An arginine at the end of a helix, close to the C-terminus, stood out on this site of a TIR domain-containing protein from Mycobacteriaceae. The binder was a nanobody (VHH). Every structure and outcome here reflects a computer model's view of the interface, and none was measured at the bench.

Target sequence: MARRVYFAFDYQDVFKVNQVRRAGQFVGVARSGFLDASQWEKLKLLDRAVIKRTIDTSLINTSVTVVVVGARTASREWVRYELDASIARGNGLLGVYLPGESGHPKPSALERVGAPLFNFDSQRFATWVETAALRAGRL

Starting nanobody: QVQLQESGGGLVQPGGSLRLSCAASGFTLSKYAMRWYRQAPGEEREFVAFISEDGGRTNYADSVKGRFTISRDNGKNTLYLQMNSLKPEDTAVYFCVALNYYYPPSWGQGTQVTVSS

Here is the predicted structure of the unmutated complex.
């Protein structure tokens, strides 16, 4: 059974995030899918409780959360919520910059659990995800 | 070749103590975070304890907190699990795993702990 990985990201970055999620044999999960940013614009019009419930439901049966870091990712309210909820349920955490990028602000949730933020590497990514799972006590 | 070897398992009465060791060869343990896992017959592996690379962070499963202590001696390249106040529910095969983001996780072969009258 393939590992289920929750991806947290700024939805303006969705096309670059698709490169990251395809770098392993994972089932990628996100709060609104990976088609384009327009799906997220529609979700922002919903009540906050609905958004929280959508995130919480999407996290079910996931073991690792990967935050894909672009310029504004650390400041996004819903990314912070996703990471906090991931920690609360015991998911492993891992950060990667968007492919070809570096130097963007690190989400504070990564520091709180001692999780790394790497430059993206398509050949190392799957190993990073498996290590994050095991460090969090998830198989 | 990275290898981990657990030892120190055995048969012990309820309330007793055991100390498990996990000796590393083929690599420098101080560069790895370590976990103990256990697996009872017919069950999935479950985590027991964690220790960071420098030993500064530890955490434990709720079921063992206060009874088990994870520690490391990087000079001897060895990980330990001190198990006190053992209960029949602690009966399992205990595995150590070495975790470094630059290499695939390395598992030991396990050591049997049996707690019974």
């Amino acid at each position: 059974m393939a590992r289920r990985v929750y991806f947290a990201f700024d939805y303006q970055d969705v096309f670059k995030v698709n490169q990251v999620r395809r770098a392993g044999q994972f089932v990628g999960v996100a709060r609104s899918g990976f088609l384009d940013a327009s799906q997220w614009e529609k979700l922002k019009l919903l009540d906050r409780a609905v958004i929280k419930r959508t995130i919480d439901t999407s996290l079910i049966n996931t073991s690792v959360t990967v935050v894909v870091v672009g310029a504004r990712t650390a400041s996004r309210e819903w990314v912070r919520y996703e990471l906090d909820a991931s920690i609360a349920r015991g998911n492993g955490l891992l950060g990667v910059y968007l492919p070809g990028e570096s130097g963007h602000p690190k989400p504070s949730a990564l520091e709180r659990v001692g999780a790394p933020l790497f430059n993206f590497d398509s050949q190392r990514f799957a190993t990073w995800v498996e290590t994050a799972a095991l460090r969090a006590g998830r198989l | 070749q990275v290898q981990l070897q657990e030892s120190g398992g055995g048969l012990v009465q309820p309330g007793g103590s055991l100390r498990l060791s996990c000796a590393a060869s083929g690599f420098t343990l101080s560069k790895y975070a370590m976990r103990w896992y256990r697996q009872a017959p017919g069950e999935e592996r479950e985590f027991v304890a964690f220790i960071s690379e420098d030993g500064g962070r530890t955490n434990y499963a709720d079921s063992v907190k206060g009874r088990f202590t994870i520690s490391r001696d990087n000079g001897k390249n060895t990980l330990y699990l001190q198990m006190n106040s053992l209960k029949p529910e602690d009966t399992a095969v205990y595995f150590c795993v070495a975790l470094n983001y630059y290499y695939p996780p390395s598992w030991g072969q396990g050591t049997q702990v049996t707690v019974s009258s």

Numbering ran sequentially along each chain, with no antibody scheme. At the start, the target's Arg135 lay against the binder's Arg35, Glu53, Leu99 and Tyr101, while framework residues covered the neighboring Leu134, Gly137 and Leu139. Each round was built on, and compared with, the best design so far, the incumbent.

## Round 1: Arg57Phe

The binder's Arg57, in CDR2, only grazed the target's Val113 and Gly114. With phenylalanine there, predicted binding was essentially unchanged, and the starting design stayed the incumbent. The ring found no lasting contact, suggesting that this position contributed little.

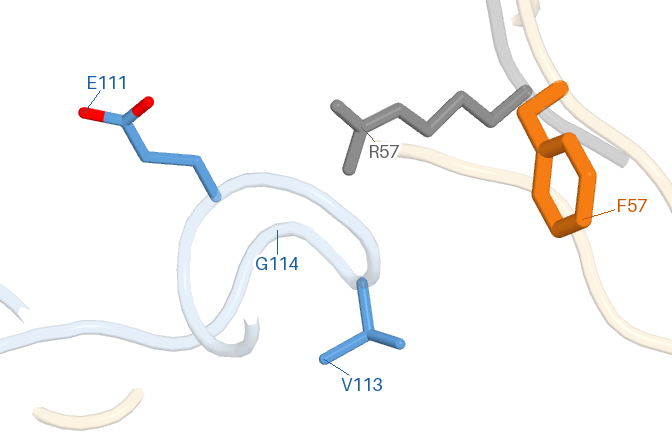
Arg57Phe near the target's Glu111, Val113 and Gly114, with the old side chain gray, the new one orange and target residues blue. Each close-up shows one of several predicted models, with close polar atoms joined by dashes; the text follows the consensus of the predictions, so the two can differ.

## Round 2: Tyr102Pro

In CDR3, Tyr102 made a backbone hydrogen bond with the target's Arg124. The swap was predicted to destabilize the complex severely, and no reliable binding mode emerged. Proline restricts the backbone and lacks an amide hydrogen, so it may have distorted the loop.

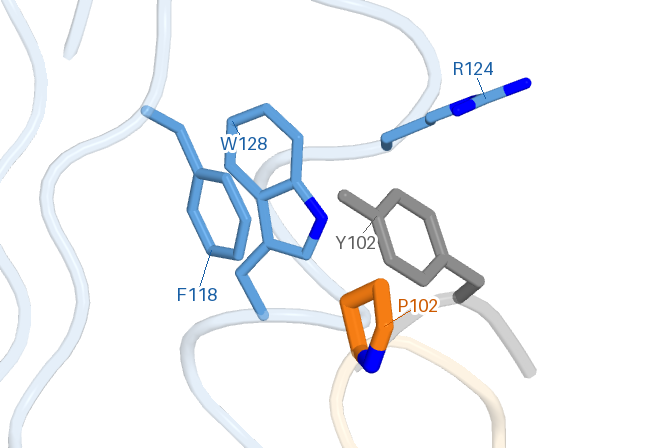
Tyr102Pro with the target's Phe118, Arg124 and Trp128.

## Round 3: Glu53Gly

Glu53 of CDR2 formed a salt bridge with the target's Arg135. The glycine variant was a far poorer predicted binder and could not be placed with confidence. Losing the carboxylate probably left the arginine without its countercharge, though added loop flexibility may also have mattered.

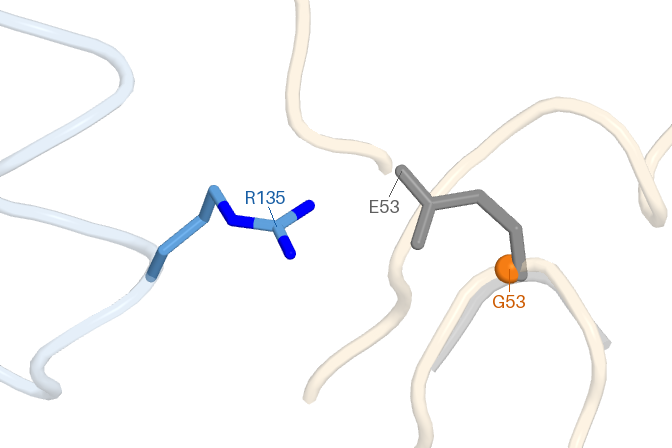
Glu53Gly laid onto the earlier design's pose, beside the target's Arg135.

## Round 4: Tyr102Glu

This swap again replaced Tyr102, whose backbone bonded to the target's Arg124. Predicted binding improved, and the variant became the incumbent. Glu102 only brushed Arg124, while the binder's Tyr37 gained packing against the target's Leu134. Unlike proline, glutamate keeps an ordinary backbone, and its charge may have suited the nearby arginine even without a salt bridge.

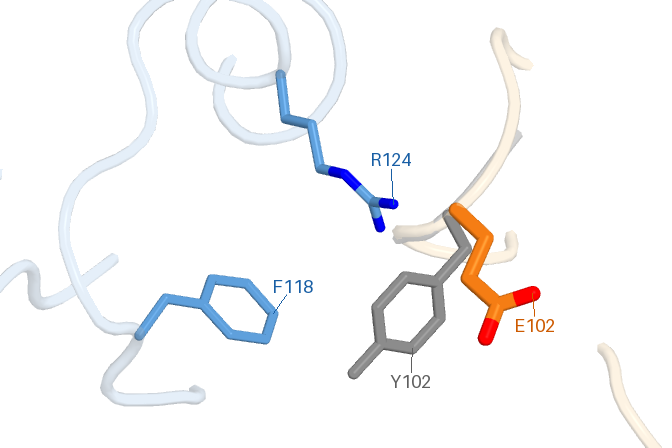
Tyr102Glu with the target's Phe118 and Arg124.

## Round 5: Tyr101Gln

Tyr101 of CDR3 nestled among the target's Pro116, Phe118, Trp128, Thr131, Ala132 and Arg135. Glutamine sharply reduced predicted binding, leaving the docking uncertain. A flexible polar side chain was probably a poor substitute for a broad ring in this largely nonpolar pocket.

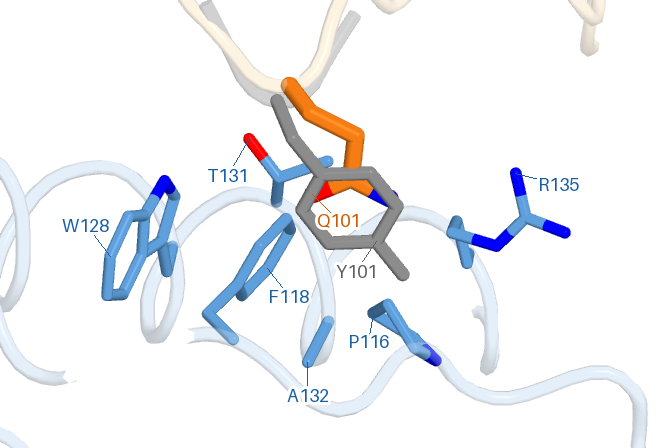
Tyr101Gln among the target's Pro116, Phe118, Trp128, Thr131, Ala132 and Arg135.

## Round 6: Tyr101Asn

Asparagine took the place of the same pocket-filling tyrosine. The result was a much poorer predicted binder. Asn101 retained packing only with the target's Phe118, alongside a backbone hydrogen bond to Trp128. Elsewhere, the binder's Arg35 gained packing with Leu134 and its Asn100 a backbone bond to Thr131, but these apparently could not offset an underfilled pocket.

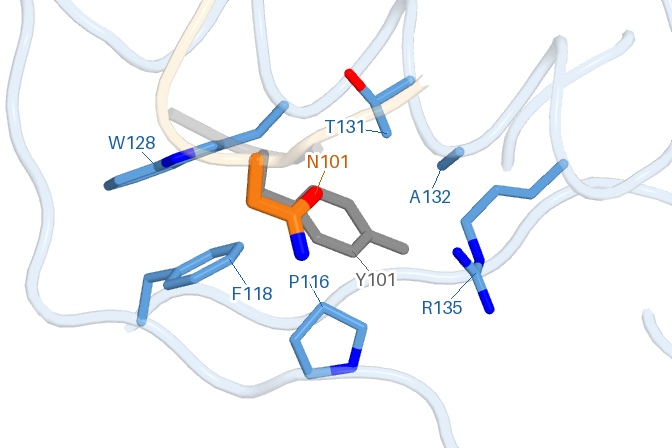
Tyr101Asn in the target pocket around Phe118, Trp128 and Arg135.

## Round 7: Arg35Tyr + Pro104Gln

Arg35 of CDR1 hydrogen-bonded to the backbone of the target's Leu134 and Arg135 and rested against Gly137, while Pro104 of CDR3 skimmed Thr127. Together, the swaps were predicted to destabilize the complex strongly. Tyr35 packed against Arg135 and bonded to its backbone but lost Leu134 and Gly137. Gln104 stayed marginal, and the binder's Pro105 lost its packing with Glu130. Either swap could have been responsible.

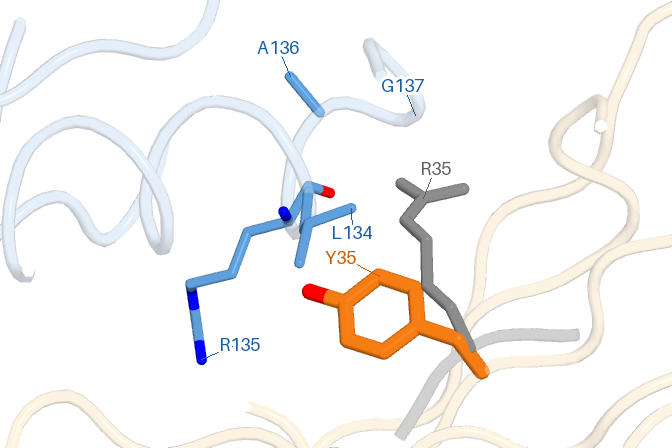
Arg35Tyr beside the target's Leu134, Arg135, Ala136 and Gly137.

## Round 8: Pro104His

Pro104, in glancing contact with the target's Thr127, was swapped on its own. Predicted binding fell steeply, with no dependable placement of the binder. So faint a contact did not explain the loss; the proline may instead have held CDR3 in shape.

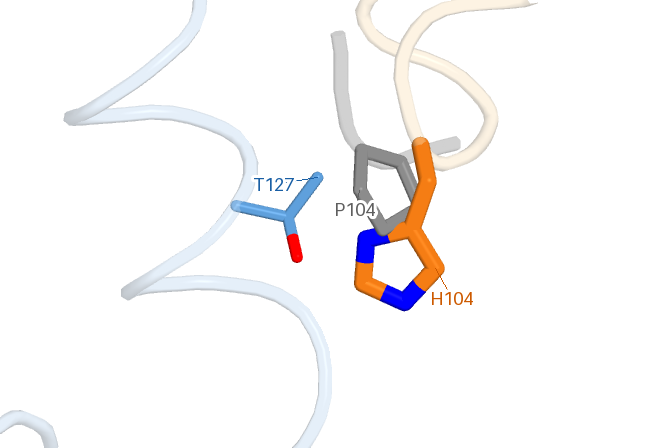
Pro104His near the target's Thr127.

## Round 9: Arg57Ser + Tyr103Glu

Arg57 lightly touched the target's Val113, and Tyr103 of CDR3 did the same with Thr127 and Thr131. The pair was predicted to stabilize the complex, and both swaps entered the incumbent. Ser57 had no persistent contact and Glu103 remained peripheral, but the binder's Leu99 now packed against Thr131. A more negative binder may have suited this arginine-bearing surface, although neither swap could be credited alone.

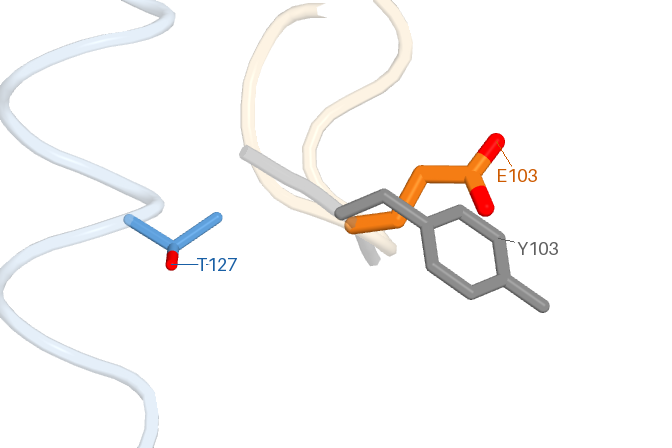
Tyr103Glu near the target's Thr127.

## Round 10: Glu53Trp + Tyr101Leu

Glu53 paired with the target's Arg135, while Tyr101 filled its pocket and made a backbone hydrogen bond to Trp128. This variant was a far poorer predicted binder, with no trustworthy pose. It removed both the countercharge and the pocket's ring, so whether leucine alone could serve remained open.

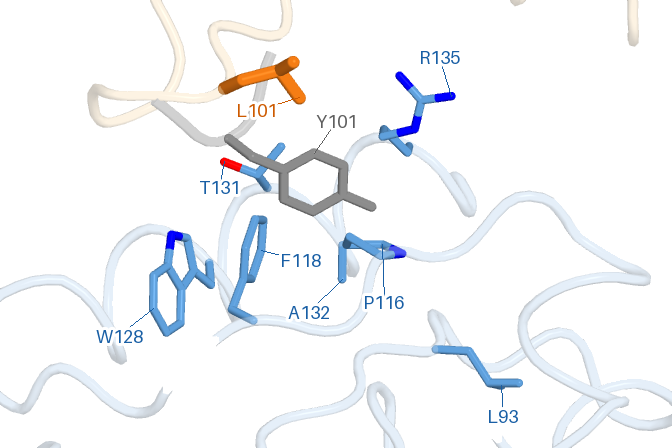
Tyr101Leu laid onto the earlier design's pose, among target residues including Phe118, Trp128 and Arg135.

## Round 11: Pro104Ser + Pro105Tyr

Pro104 grazed the target's Thr127, and Pro105 lay against Glu130 and Leu134. Predicted binding was greatly reduced, and the complex had no well-defined arrangement. Removing both prolines may have loosened CDR3, or tyrosine may have crowded the target helix; the effects could not be separated.

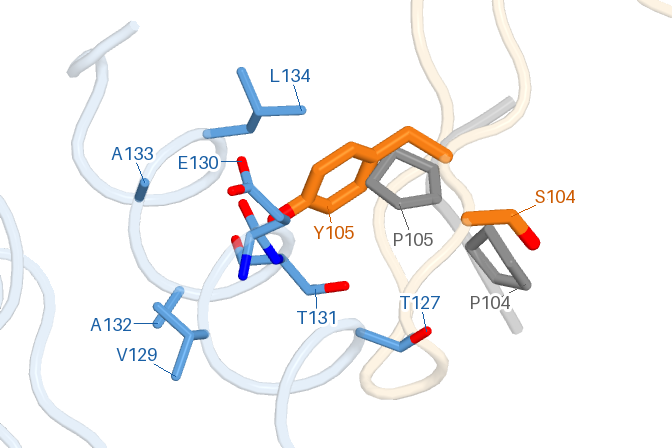
Pro104Ser + Pro105Tyr laid onto the earlier design's pose, along the target helix from Thr127 to Leu134.

## Round 12: Tyr101Ser

Serine replaced the tyrosine seated between the target's Phe118, Trp128 and Arg135. The swap was predicted to destabilize the complex badly, and the binder's position became unclear. Serine kept a hydroxyl but presumably lacked the reach and surface to fill the pocket.

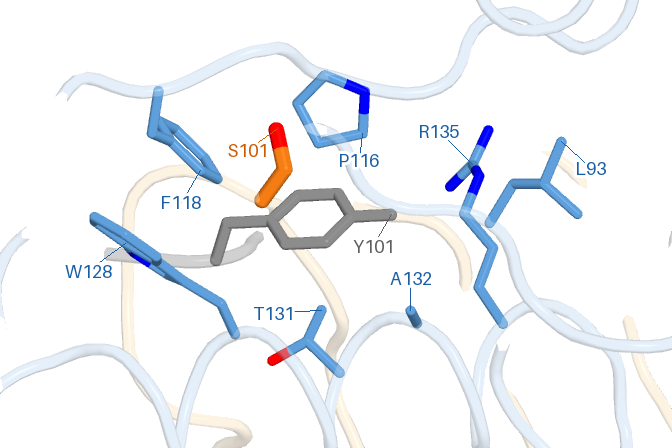
Tyr101Ser with target pocket residues including Pro116, Phe118, Trp128 and Arg135.

## Round 13: Asn100Glu

Asn100 of CDR3 made only slight contact with the target's Thr131. Glutamate gave a much poorer predicted binder. Glu100 was equally marginal, and the binder's Glu102 gained a salt bridge with Arg124. However, Tyr37 lost its packing against the target's Leu134, as did Leu99 against Thr131 and Tyr101 against Trp128. The loop seemed to have shifted, trading a close fit for a peripheral charge pair.

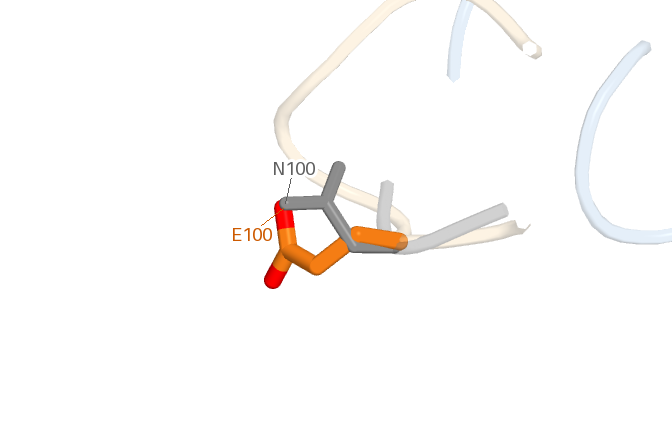
Asn100Glu, with no target residue close enough to be drawn.

## Round 14: Tyr101Asn

This swap was repeated on the newer incumbent, where Tyr101 still occupied the pocket and bonded to the target's Trp128 through its backbone. Predicted binding again dropped sharply, this time without a credible pose. The swaps adopted in round 9 evidently did not compensate for the missing ring.

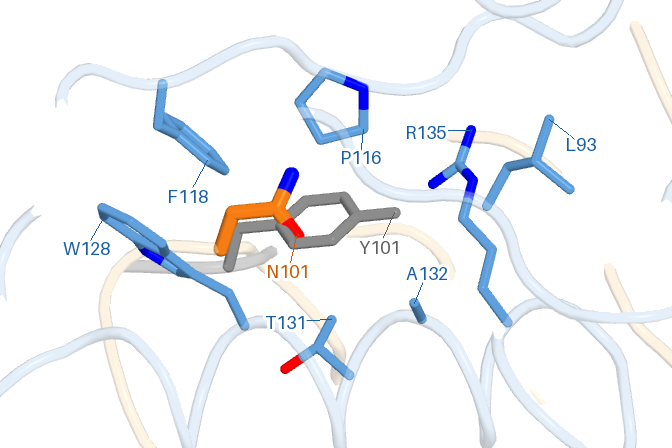
Tyr101Asn among target residues including Phe118, Trp128, Ala132 and Arg135.

## Round 15: Arg35Trp

Arg35 still bonded to the backbone of the target's Leu134 and Arg135 and lay against Gly137. Tryptophan was predicted to destabilize the complex markedly. Trp35 packed against Leu134, but the binder's Tyr37 lost both its hydrogen bond and its packing there. Leu99 lost its packing with Thr131, although Asn100 gained a backbone bond to that threonine. The bulky ring probably pushed Tyr37 away from the helix end.

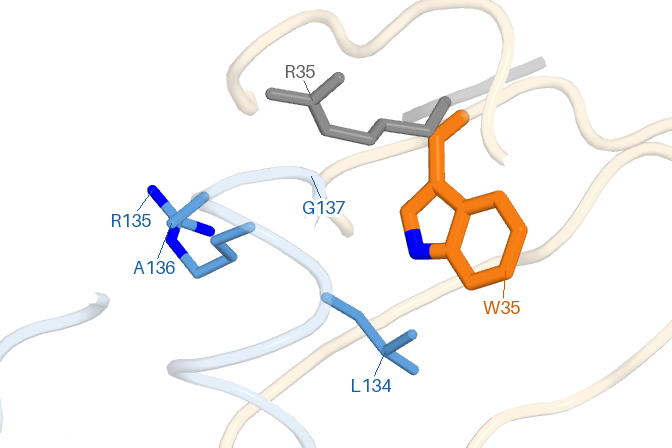
Arg35Trp beside the target's Leu134, Arg135, Ala136 and Gly137.

## Round 16: Arg35Gly

Glycine replaced the same arginine, with its bonds to the target's Leu134 and Arg135 backbone. The variant was a better predicted binder and became the incumbent. Gly35 had no regular target contact and the binder's Leu99 lost its packing with Thr131, but Phe50 now packed against the target's Arg135. Given the results with the large rings, free space here probably helped the surfaces settle together. Removing a positive charge beside Arg135 may also have contributed.

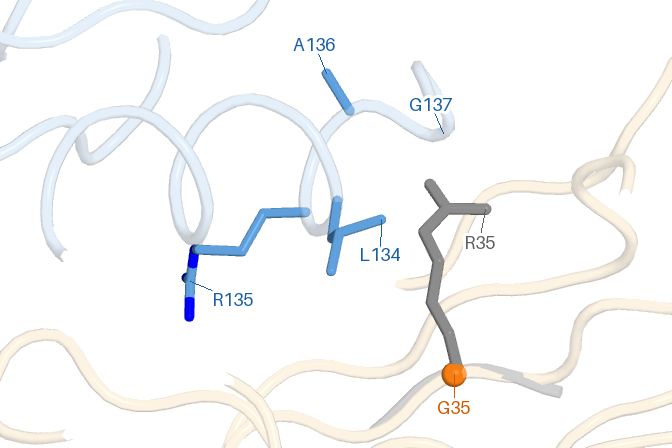
Arg35Gly beside the target's Leu134, Arg135, Ala136 and Gly137.

## The final design

The best design carried Arg35Gly + Arg57Ser + Tyr102Glu + Tyr103Glu. It was a far better predicted binder than the start, with a confidently modelled interface.

Final nanobody: QVQLQESGGGLVQPGGSLRLSCAASGFTLSKYAMGWYRQAPGEEREFVAFISEDGGSTNYADSVKGRFTISRDNGKNTLYLQMNSLKPEDTAVYFCVALNYEEPPSWGQGTQVTVSS

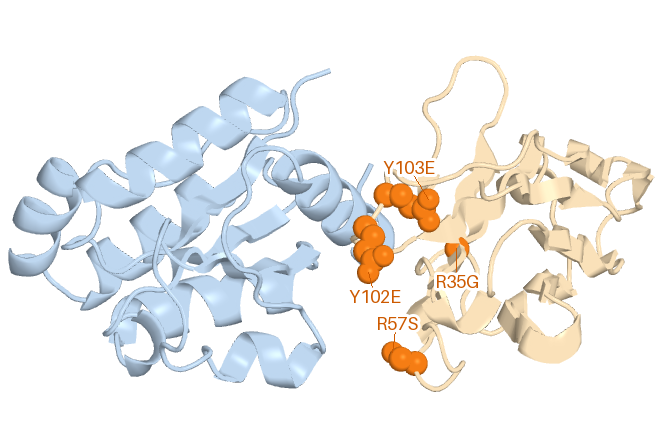
The final complex, with the target pale blue, the binder pale orange and side chains that differ from the start as orange spheres.

## What the target wants

The predictions favored surrounding the target's Arg135 with an acidic partner, Glu53, and packing from Phe50, Leu99 and Tyr101. Position 101 did best with tyrosine, which filled the pocket by Pro116, Phe118 and Trp128 and finally hydrogen-bonded to Arg135 as well. Smaller polar residues fared badly, and other aromatics went untested.

The binder's Tyr37, Pro105 and Trp107 covered the target's Leu134, with Tyr37 also bonding to its backbone. Tyr37, Arg45, Phe47 and Trp107 held the tail at Gly137 and Leu139, though these framework residues were never varied.

Around that core, the predictions favored glycine at binder position 35, glutamate at 102 and, as a pair, Ser57 with Glu103. They argued against large rings at 35, proline at 102, glutamate at 100, and giving up Glu53 or Pro104.